The target is the bacterial large ribosomal subunit protein bL21: MYAIVETGGMQFKVFPRHIIRVPKLDVEEGKRINLEKVLLLQDGKKTLIGSPEVKGAKVIAEVLSHGKEGKVVVFKMKKRKNYRRKRGHRQSYTDLLIKEVLGPKKT

The starting binder is an antibody Fv: VH: QVQLVESGPEMRKPGESLKISCKTSGYNFDDFWIAWVRQLPGKGLQWMGIIYAREDFIRYHPSVQGHVTMSTDSSLTTAYLQWSSLKASDTGIYYCARDGDDDSDHDGFGSWGQGTLVTVSS VL: DIQLTQSPDSLAVSLGERATINCKSSQSLLNSDSGKNDLAWYQHKSGQPPKLLFFWGSKRASGVSDRFSGSGSGTDFTLTIDNLQAEDVALYYCQHVFVLPYNFGQGTKLEIK

This is the structural model for those sequences.
């Protein structure tokens, strides 16, 4: 079973026991969260496709850690000028352990 | 038939290094977590940490962080536990375990190695 | 970190009688959305590796006698062994698998009275 979730304006394919790195969430390490923006859910037999979300589906995760991605310094030298792509901004991230992928409950 | 076979008993002196192994078979090594669990003399079971080769992820229990190192070799389907400098207080039985069981996908430990006795004395 | 406290630390029970072991968690282990409790029970006999008895609090693992039962939810869990047999002499542990680290309880020693 897997799902496609949206968080931080990005989409992620998630499976139980997997770790995904998402844009930083304001949640303490060691806490559980729900990812409720489920765009697609595959249960091995059928695919549920959201319009735009699969209502009632959710993904339960544990917040493992937070951090910032390392700077990427790419030197591009041009004939007449020293063009250097030095950027001081780093993307903050959260590592999530996917615990459960839950489909909609039947009534 | 899921199997976890640990390396044999070890005797060492304090300050010596040691690496013990947990050879797995009967399942896809990268799909499951391997935990290390120890029992020191007169104590209960202690979860030491867990490793997941697929994501190159390790988490140690705070009580052993910095004292042991966990690693895997997916080509050999083997997990390792090692010490750079053993202490007499490391004497005990060390188990590897895989999460889940054959019937369901849960986070409990359904498959275990036979245990490795580690004895550290002068 | 979540701590588990078992009670009693040891007990002696006559053959054929009922043994009851309790486990209390410092935090709820219930996933309210799924209804599953992230608690497992293990039997550890001398000279053998631990054996999984229950997961999700009350779900029996494969090959476990129906004389054993797991119950409870949230913070309070119980392992019950009916019609106690000599082969049930062991140490018994609860373990949570809610959030890392996955700590065990301190263990309960079960003996024949």
């Amino acid at each position: 079973m897997y799902a496609i979730v949206e968080t931080g304006g990005m989409q992620f394919k998630v499976f139980p026991r997997h770790i995904i790195r998402v844009p930083k969430l304001d949640v303490e390490e060691g806490k559980r969260i729900n990812l409720e923006k489920v765009l697609l859910l595959q249960d091995g037999k059928k695919t549920l496709i959201g319009s735009p979300e699969v209502k009632g589906a959710k993904v339960i995760a544990e917040v493992l850690s937070h951090g910032k991605e390392g700077k990427v310094v790419v030197f591009k030298m041009k004939k007449r000028k020293n063009y250097r792509r030095k950027r001081g901004h780093r993307q903050s991230y959260t590592d999530l352990l996917i615990k459960e992928v839950l489909g909609p409950k039947k009534t | 038939q899921v199997q976890l076979v640990e390396s044999g008993p070890e005797m060492r002196k304090p300050g010596e290094s040691l690496k013990i192994s947990c050879k797995t078979s009967g399942y896809n090594f990268d799909d499951f977590w391997i935990a290390w669990v120890r029992q020191l003399p007169g104590k209960g079971l202690q979860w030491m940490g867990i490793i997941y080769a697929r994501e190159d992820f390790i988490r140690y229990h705070p009580s052993v962080q910095g004292h042991v190192t966990m690693s895997t070799d997916s080509s050999l389907t083997t997990a390792y536990l090692q010490w750079s400098s053993l202490k007499a207080s490391d004497t005990g039985i060390y188990y590897c375990a895989r999460d889940g069981d054959d019937d369901s996908d849960h986070d409990g430990f359904g498959s275990w190695g036979q245990g490795t006795l580690v004895t550290v004395s002068s | 970190d979540i701590q588990l406290t078992q009670s009693p630390d040891s007990l002696a029970v006559s053959l054929g009688e009922r043994a009851t072991i309790n486990c209390k968690s410092s935090q709820s282990l219930l996933n309210s959305d799924s209804g599953k409790n992230d608690l497992a029970w293990y039997q550890h006999k001398s000279g053998q590796p631990p054996k999984l008895l229950f997961f999700w609090g009350s779900k029996r693992a494969s090959g476990v006698s129906d004389r054993f039962s797991g119950s409870g939810s949230g913070t309070d869990f119980t392992l019950t062994i009916d019609n106690l047999q000599a082969e049930d002499v062991a140490l018994y542990y609860c373990q949570h698998v809610f959030v890392l680290p996955y700590n065990f309880g301190q263990g309960t020693k079960l003996e024949i009275k």

The site lies mostly on the target's strands. The heavy chain meets target R17 and H18 and a hydrophobic patch formed by I19, L64 and L97. The light chain covers a more charged surface that includes target R32, K58, E62, K99 and E100. Binder residues are labelled heavy or light and numbered sequentially along each chain, not by an antibody scheme. All structures and binding changes are computed and scored by a predictive model, with nothing measured experimentally.

## Variant 1

Heavy W33->F, heavy H106->R and light F98->W together increase predicted affinity over the starting design, and this variant becomes the current lead.

Each position keeps its contacts. The smaller ring at heavy 33 still rests against target I19 and L97, heavy 106 retains a backbone hydrogen bond to target R17, and light 98 still lies against target R32 with its backbone hydrogen bond intact. Elsewhere, salt bridges from heavy D99 to target R17 and from heavy D107 to target K99 disappear, and light D38 comes near the like-charged target E100. These contacts do not explain the gain, and no single mutation can be credited.

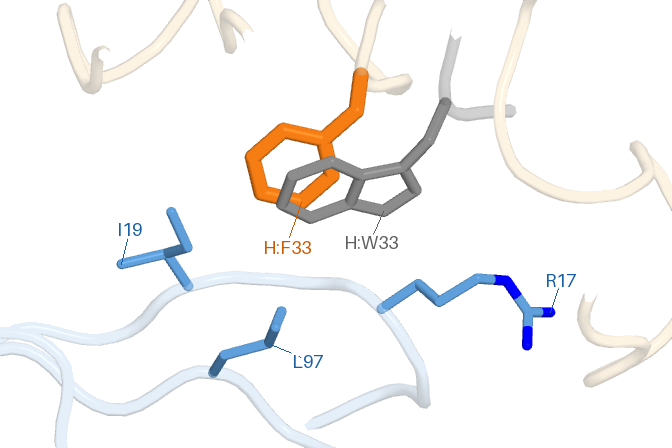
Heavy W33->F beside target R17, I19 and L97, with the old side chain in gray, the new one in orange and target residues in blue. Only one of the repeated predictions is pictured each time, with dashes for its possible hydrogen bonds; the description keeps to bonds found in a majority of the models.

## Variant 2

Light V97->W, in CDR-L3, is superior by the score and is carried forward.

Valine and tryptophan both make a backbone hydrogen bond to target K99, and the larger side chain adds no direct contact. The salt bridge between heavy D99 and target R17 returns. The benefit may be indirect, with the indole supporting the arrangement of the binding loops.

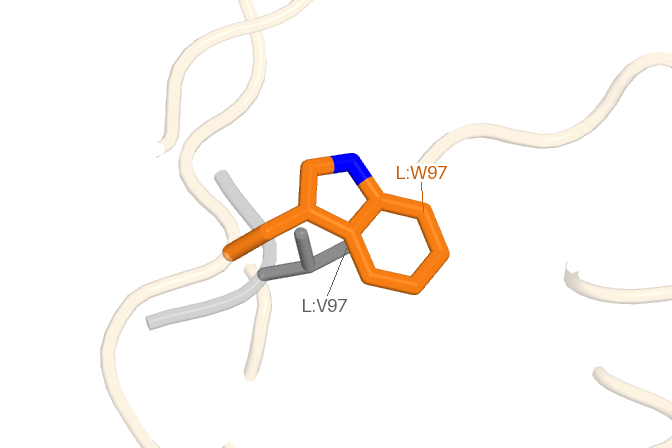
Light V97->W, with no target residue near enough to be drawn.

## Variant 3

With heavy E55->D, heavy D105->G and light D38->L, predicted affinity decreases, so the current lead stands.

Shortening heavy 55 removes most of its contact with target I19. Heavy D105 lies against target P16 and has a backbone hydrogen bond to target R17, whereas glycine only grazes them. Leucine at light 38 removes the charge near target E100, but gives up a salt bridge to target R32 and hardly reaches that residue. Light N31 also loses its hydrogen bond to target R32. Reduced contact at all three mutated sites plausibly outweighs a new hydrogen bond from light Y102 to target E62.

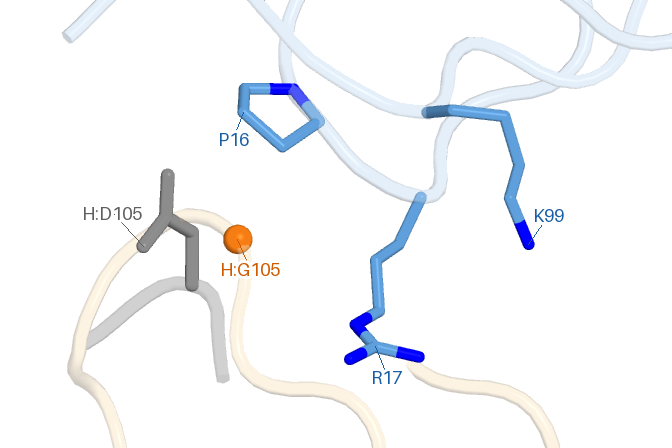
Heavy D105->G with target P16, R17 and K99.

## Variant 4

Heavy D56->G leaves predicted affinity essentially unchanged and is not adopted.

Although its CDR-H2 neighbours, heavy E55 and F57, touch the target, neither aspartate nor glycine here does so consistently. The side chain appears to contribute little.

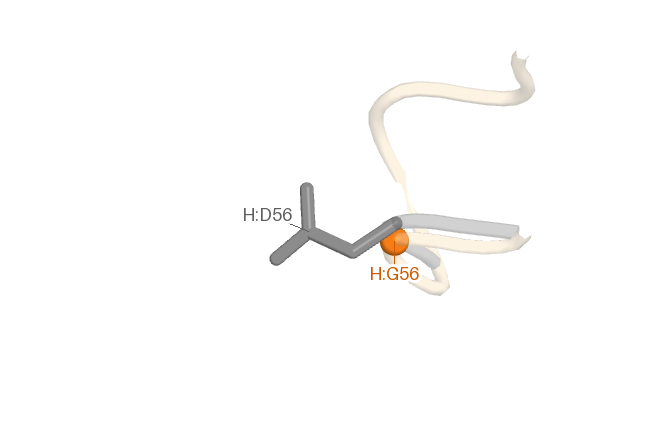
Heavy D56->G, with no target residue within drawing range.

## Variant 5

The combination of heavy G100->N, light S34->G and light D38->E is far inferior to the current lead by the score and is discarded.

Light S34 hydrogen-bonds to target E100 and sits against target L102, and glycine does neither. Glutamate at light 38 preserves the salt bridge to target R32, but also the negative charge beside target E100. Heavy 100 loses its marginal contact with target R17. Other contacts shift in both directions, including loss of the light N31 hydrogen bond to target R32. Removing the serine is a plausible cause of the decline, though it is not tested alone.

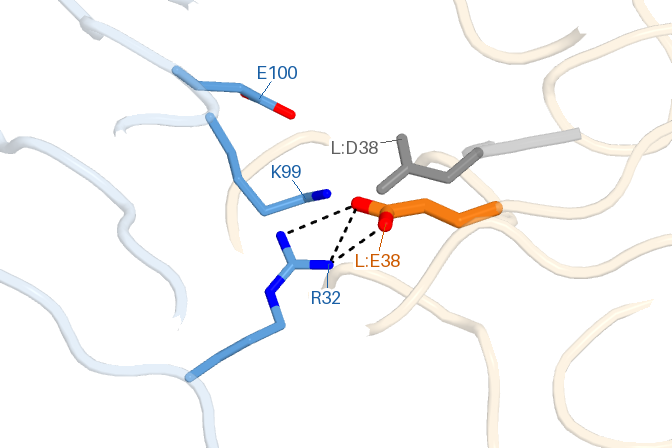
Light D38->E with target R32, K99 and E100.

## Variant 6

Heavy E55->F, heavy G110->A and light S32->K increase predicted affinity, and all three enter the current lead.

Glutamate at heavy 55 contacts target I19, while phenylalanine spans both H18 and I19. An aromatic ring should suit this histidine and aliphatic side chain better than a carboxylate does. Heavy 110 and light 32 have no persistent target contact before or after. Light D33 gains a hydrogen bond to target N34, while target R17 loses its backbone hydrogen bond with heavy R106 and a salt bridge with heavy D107. The phenylalanine offers the most direct explanation, but its effect cannot be separated from the other two.

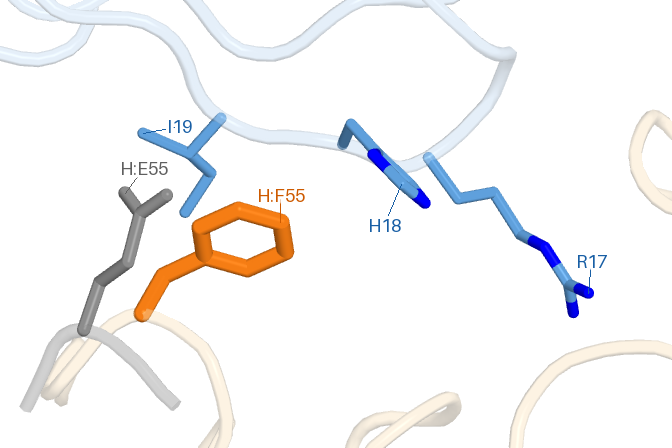
Heavy E55->F with target R17, H18 and I19.

## Variant 7

A variant carrying heavy D103->P, heavy S104->G and light W97->V is inferior by the score and is set aside.

Glycine at heavy 104 loses the backbone hydrogen bond to target R17. Heavy 103 engages the target in neither form, but adjacent proline and glycine residues could alter the shape of CDR-H3. Light 97 keeps its backbone hydrogen bond to target K99, although the return to valine undoes the favorable mutation of variant 2 and may also contribute.

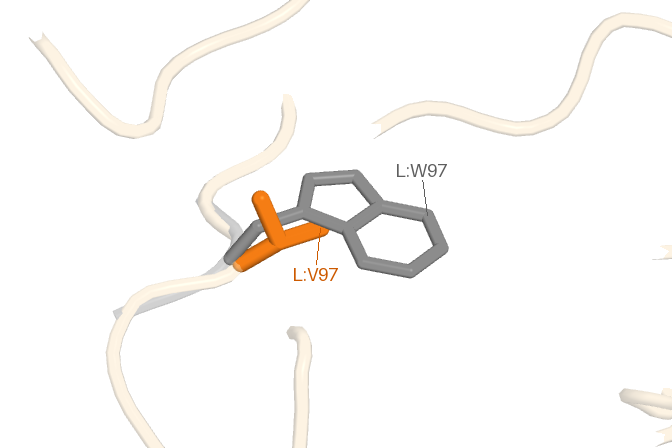
Light W97->V, with no target residue close enough to show.

## Variant 8

Light D38->W, in CDR-L1, increases predicted affinity on its own and joins the current lead.

Aspartate forms a salt bridge with target R32 but sits close to the acidic target E100. Tryptophan gives up that bridge and fits against target R32, K99 and E100, and heavy R106 recovers its backbone hydrogen bond to target R17. Long charged side chains have hydrocarbon stems on which a broad ring can rest. The gain probably combines this packing with relief of repulsion. Leucine, in variant 3, also removes the charge but supplies little contact in exchange.

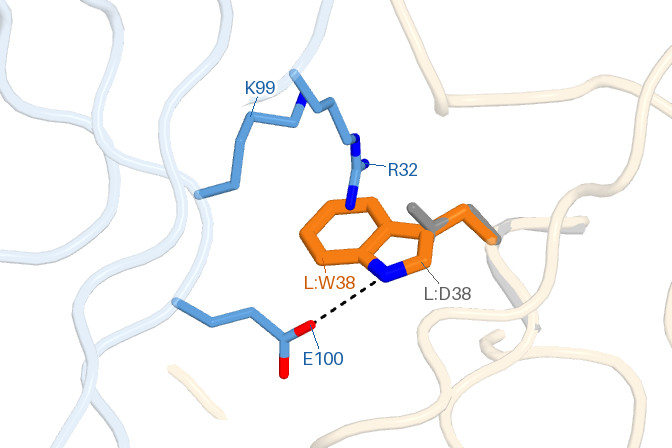
Light D38->W with target R32, K99 and E100.

## Variant 9

When heavy D107->E, light G57->A and light W97->V are combined, predicted affinity decreases sharply. None is retained.

In the current lead, light W97 has backbone hydrogen bonds to target R32 and K99, and valine keeps only the one to K99. Heavy 107 stays peripheral, brushing target R17 and now K99, while light 57 makes no lasting contact in either form. Added contacts with target I19 and I60 do not rescue the variant. Losing the tryptophan is a likely contributor, though an indirect cost of replacing light G57 remains possible.

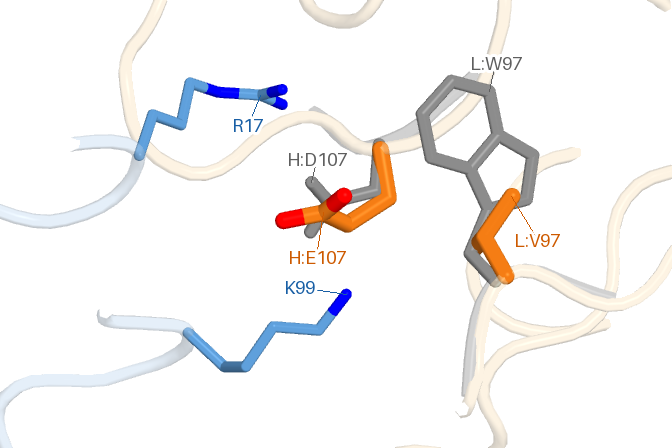
Light W97->V and heavy D107->E with target R17 and K99.

## Variant 10

Heavy D107->E alone is about level with the current lead by the score and is not kept.

The longer side chain turns a glancing contact with target R17 into a salt bridge, without evident benefit. This suggests that the decline in variant 9 comes from the light-chain mutations or from the combination.

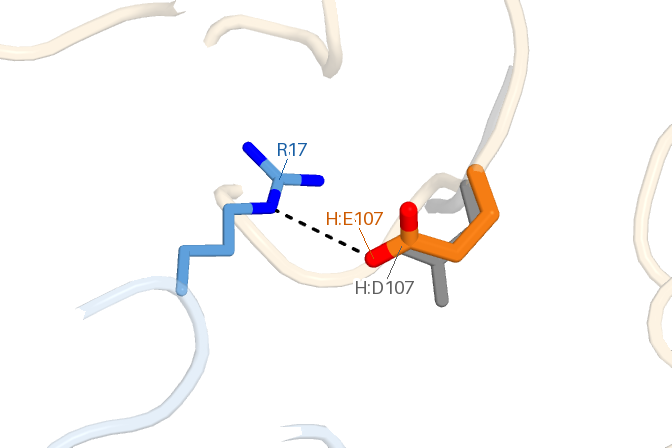
Heavy D107->E with target R17.

## Variant 11

Light A61->L makes no appreciable difference to predicted affinity, and alanine stays.

This CDR-L2 position does not reliably reach the target with either residue, so the added hydrophobic bulk finds no partner there. Heavy Y52 gains contact with target I19, to no apparent effect.

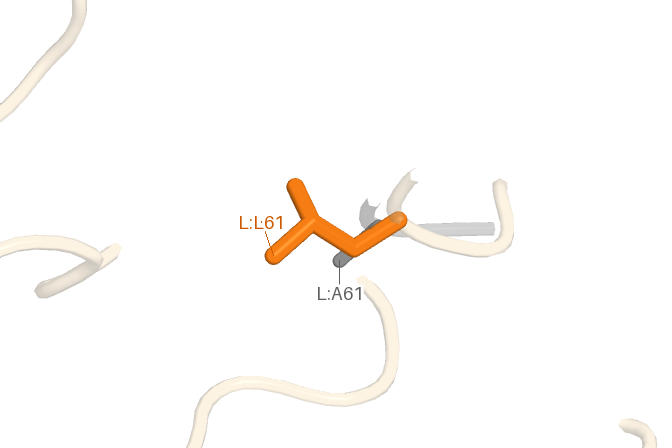
Light A61->L, with no target residue near enough to appear.

## Variant 12

Heavy S104->G, light W38->S and light W97->V produce a large decrease in predicted affinity, leaving the current lead in place.

Serine at light 38 offers a hydrogen bond to target R32 in place of broad packing across target R32, K99 and E100. Light 97 again loses its backbone hydrogen bond to target R32, and heavy 104 loses a faint contact with target R17. Since each tryptophan is favorable when introduced alone, their joint removal probably accounts for much of the drop.

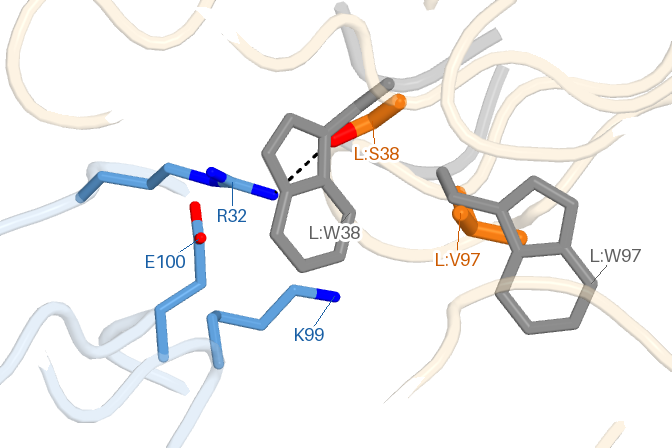
Light W38->S and light W97->V with target R32, K99 and E100.

## Variant 13

With heavy D99->E, predicted affinity stays about the same, and the current lead keeps aspartate.

Heavy D99 has no stable target contact in this background, whereas glutamate reaches target R17 and forms a salt bridge. As in variant 10, another ion pair with this arginine brings no clear gain, perhaps because the costs of shedding water and ordering flexible side chains offset the attraction.

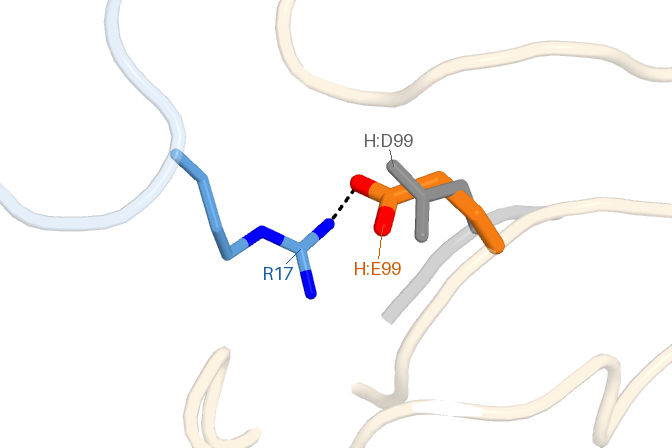
Heavy D99->E with target R17.

## Variant 14

Heavy Y52->H, heavy R59->Y and light V99->H give a variant that is inferior by the score and is not carried forward.

Heavy Y52 and R59 hydrogen-bond to the target backbone at R17 and L64, respectively, and neither replacement maintains contact. Histidine at light 99 sits against target G30 and E62, as valine does. The lost CDR-H2 hydrogen bonds, which depend on side-chain reach and orientation, are the likeliest cause. Regained contacts with target P16 and I19 apparently do not compensate.

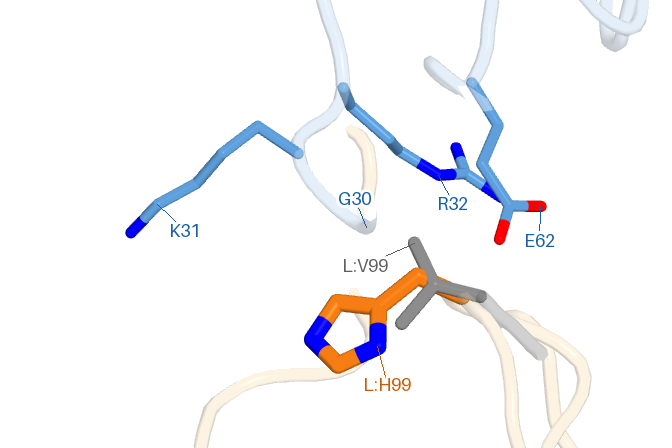
Light V99->H with target G30, K31, R32 and E62.

## Variant 15

Light W98->E is far inferior to the current lead by the score and is rejected.

Glutamate keeps the backbone hydrogen bond to target R32, still lies against it and even adds a salt bridge, so the contacts alone do not explain the loss. One inference is that this arginine is better served by a broad aromatic face, which both the original phenylalanine and the tryptophan provide.

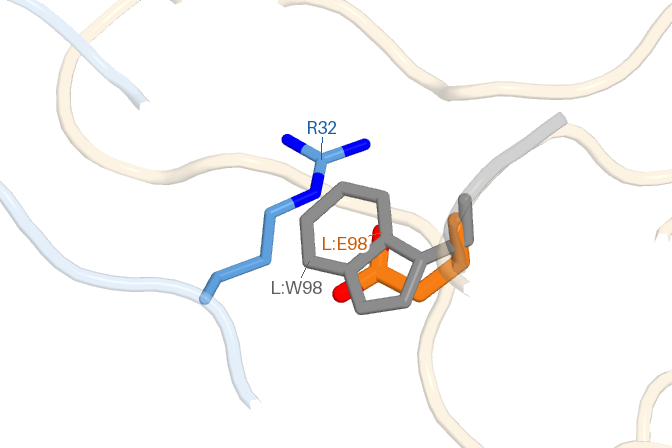
Light W98->E with target R32.

## Final design

Variant 8 is the best overall, with predicted affinity far above that of the starting design. It carries heavy W33->F, E55->F, H106->R and G110->A, together with light S32->K, D38->W, V97->W and F98->W.

Its sequence is: VH: QVQLVESGPEMRKPGESLKISCKTSGYNFDDFFIAWVRQLPGKGLQWMGIIYARFDFIRYHPSVQGHVTMSTDSSLTTAYLQWSSLKASDTGIYYCARDGDDDSDRDGFASWGQGTLVTVSS VL: DIQLTQSPDSLAVSLGERATINCKSSQSLLNKDSGKNWLAWYQHKSGQPPKLLFFWGSKRASGVSDRFSGSGSGTDFTLTIDNLQAEDVALYYCQHWWVLPYNFGQGTKLEIK

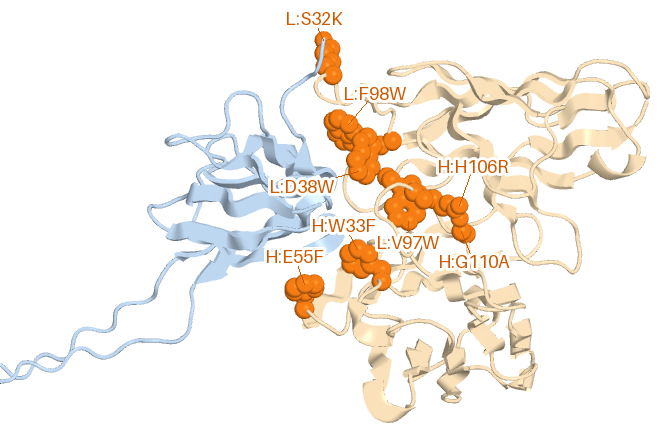
The final complex, with the target in pale blue, the binder in pale orange and side chains that differ from the start as orange spheres.

## What the predictions favor

Around target R32, K99 and E100, the predictions favor large aromatic residues despite the charged surface. Tryptophan at light 38, 97 and 98 is supported in each case by a single mutation. Light 38 and 98 pack directly against the target, while light 97 contributes backbone hydrogen bonds and may support the loop. Polar CDR-L1 residues complete this side: light N31, S34 and K36 engage target E100, and light D33 pairs with target N34 and K58.

On the heavy side, the favored design places phenylalanines at heavy 33, 55 and 57 over target H18, I19, L64 and L97. It keeps heavy Y52 and R59 for hydrogen bonds to the target backbone, and heavy R106 makes a backbone hydrogen bond to target R17. These preferences are less certain because they rest on modelled contacts and combined mutations.

The predictions argue against acidic residues at light 38 or 98 and against shrinking the three tryptophans. Glycine at light 34, heavy 104 or heavy 105 appears only in inferior combinations. Extra salt bridges to target R17, and isolated mutations at positions that do not touch the target, leave predicted affinity about where it is.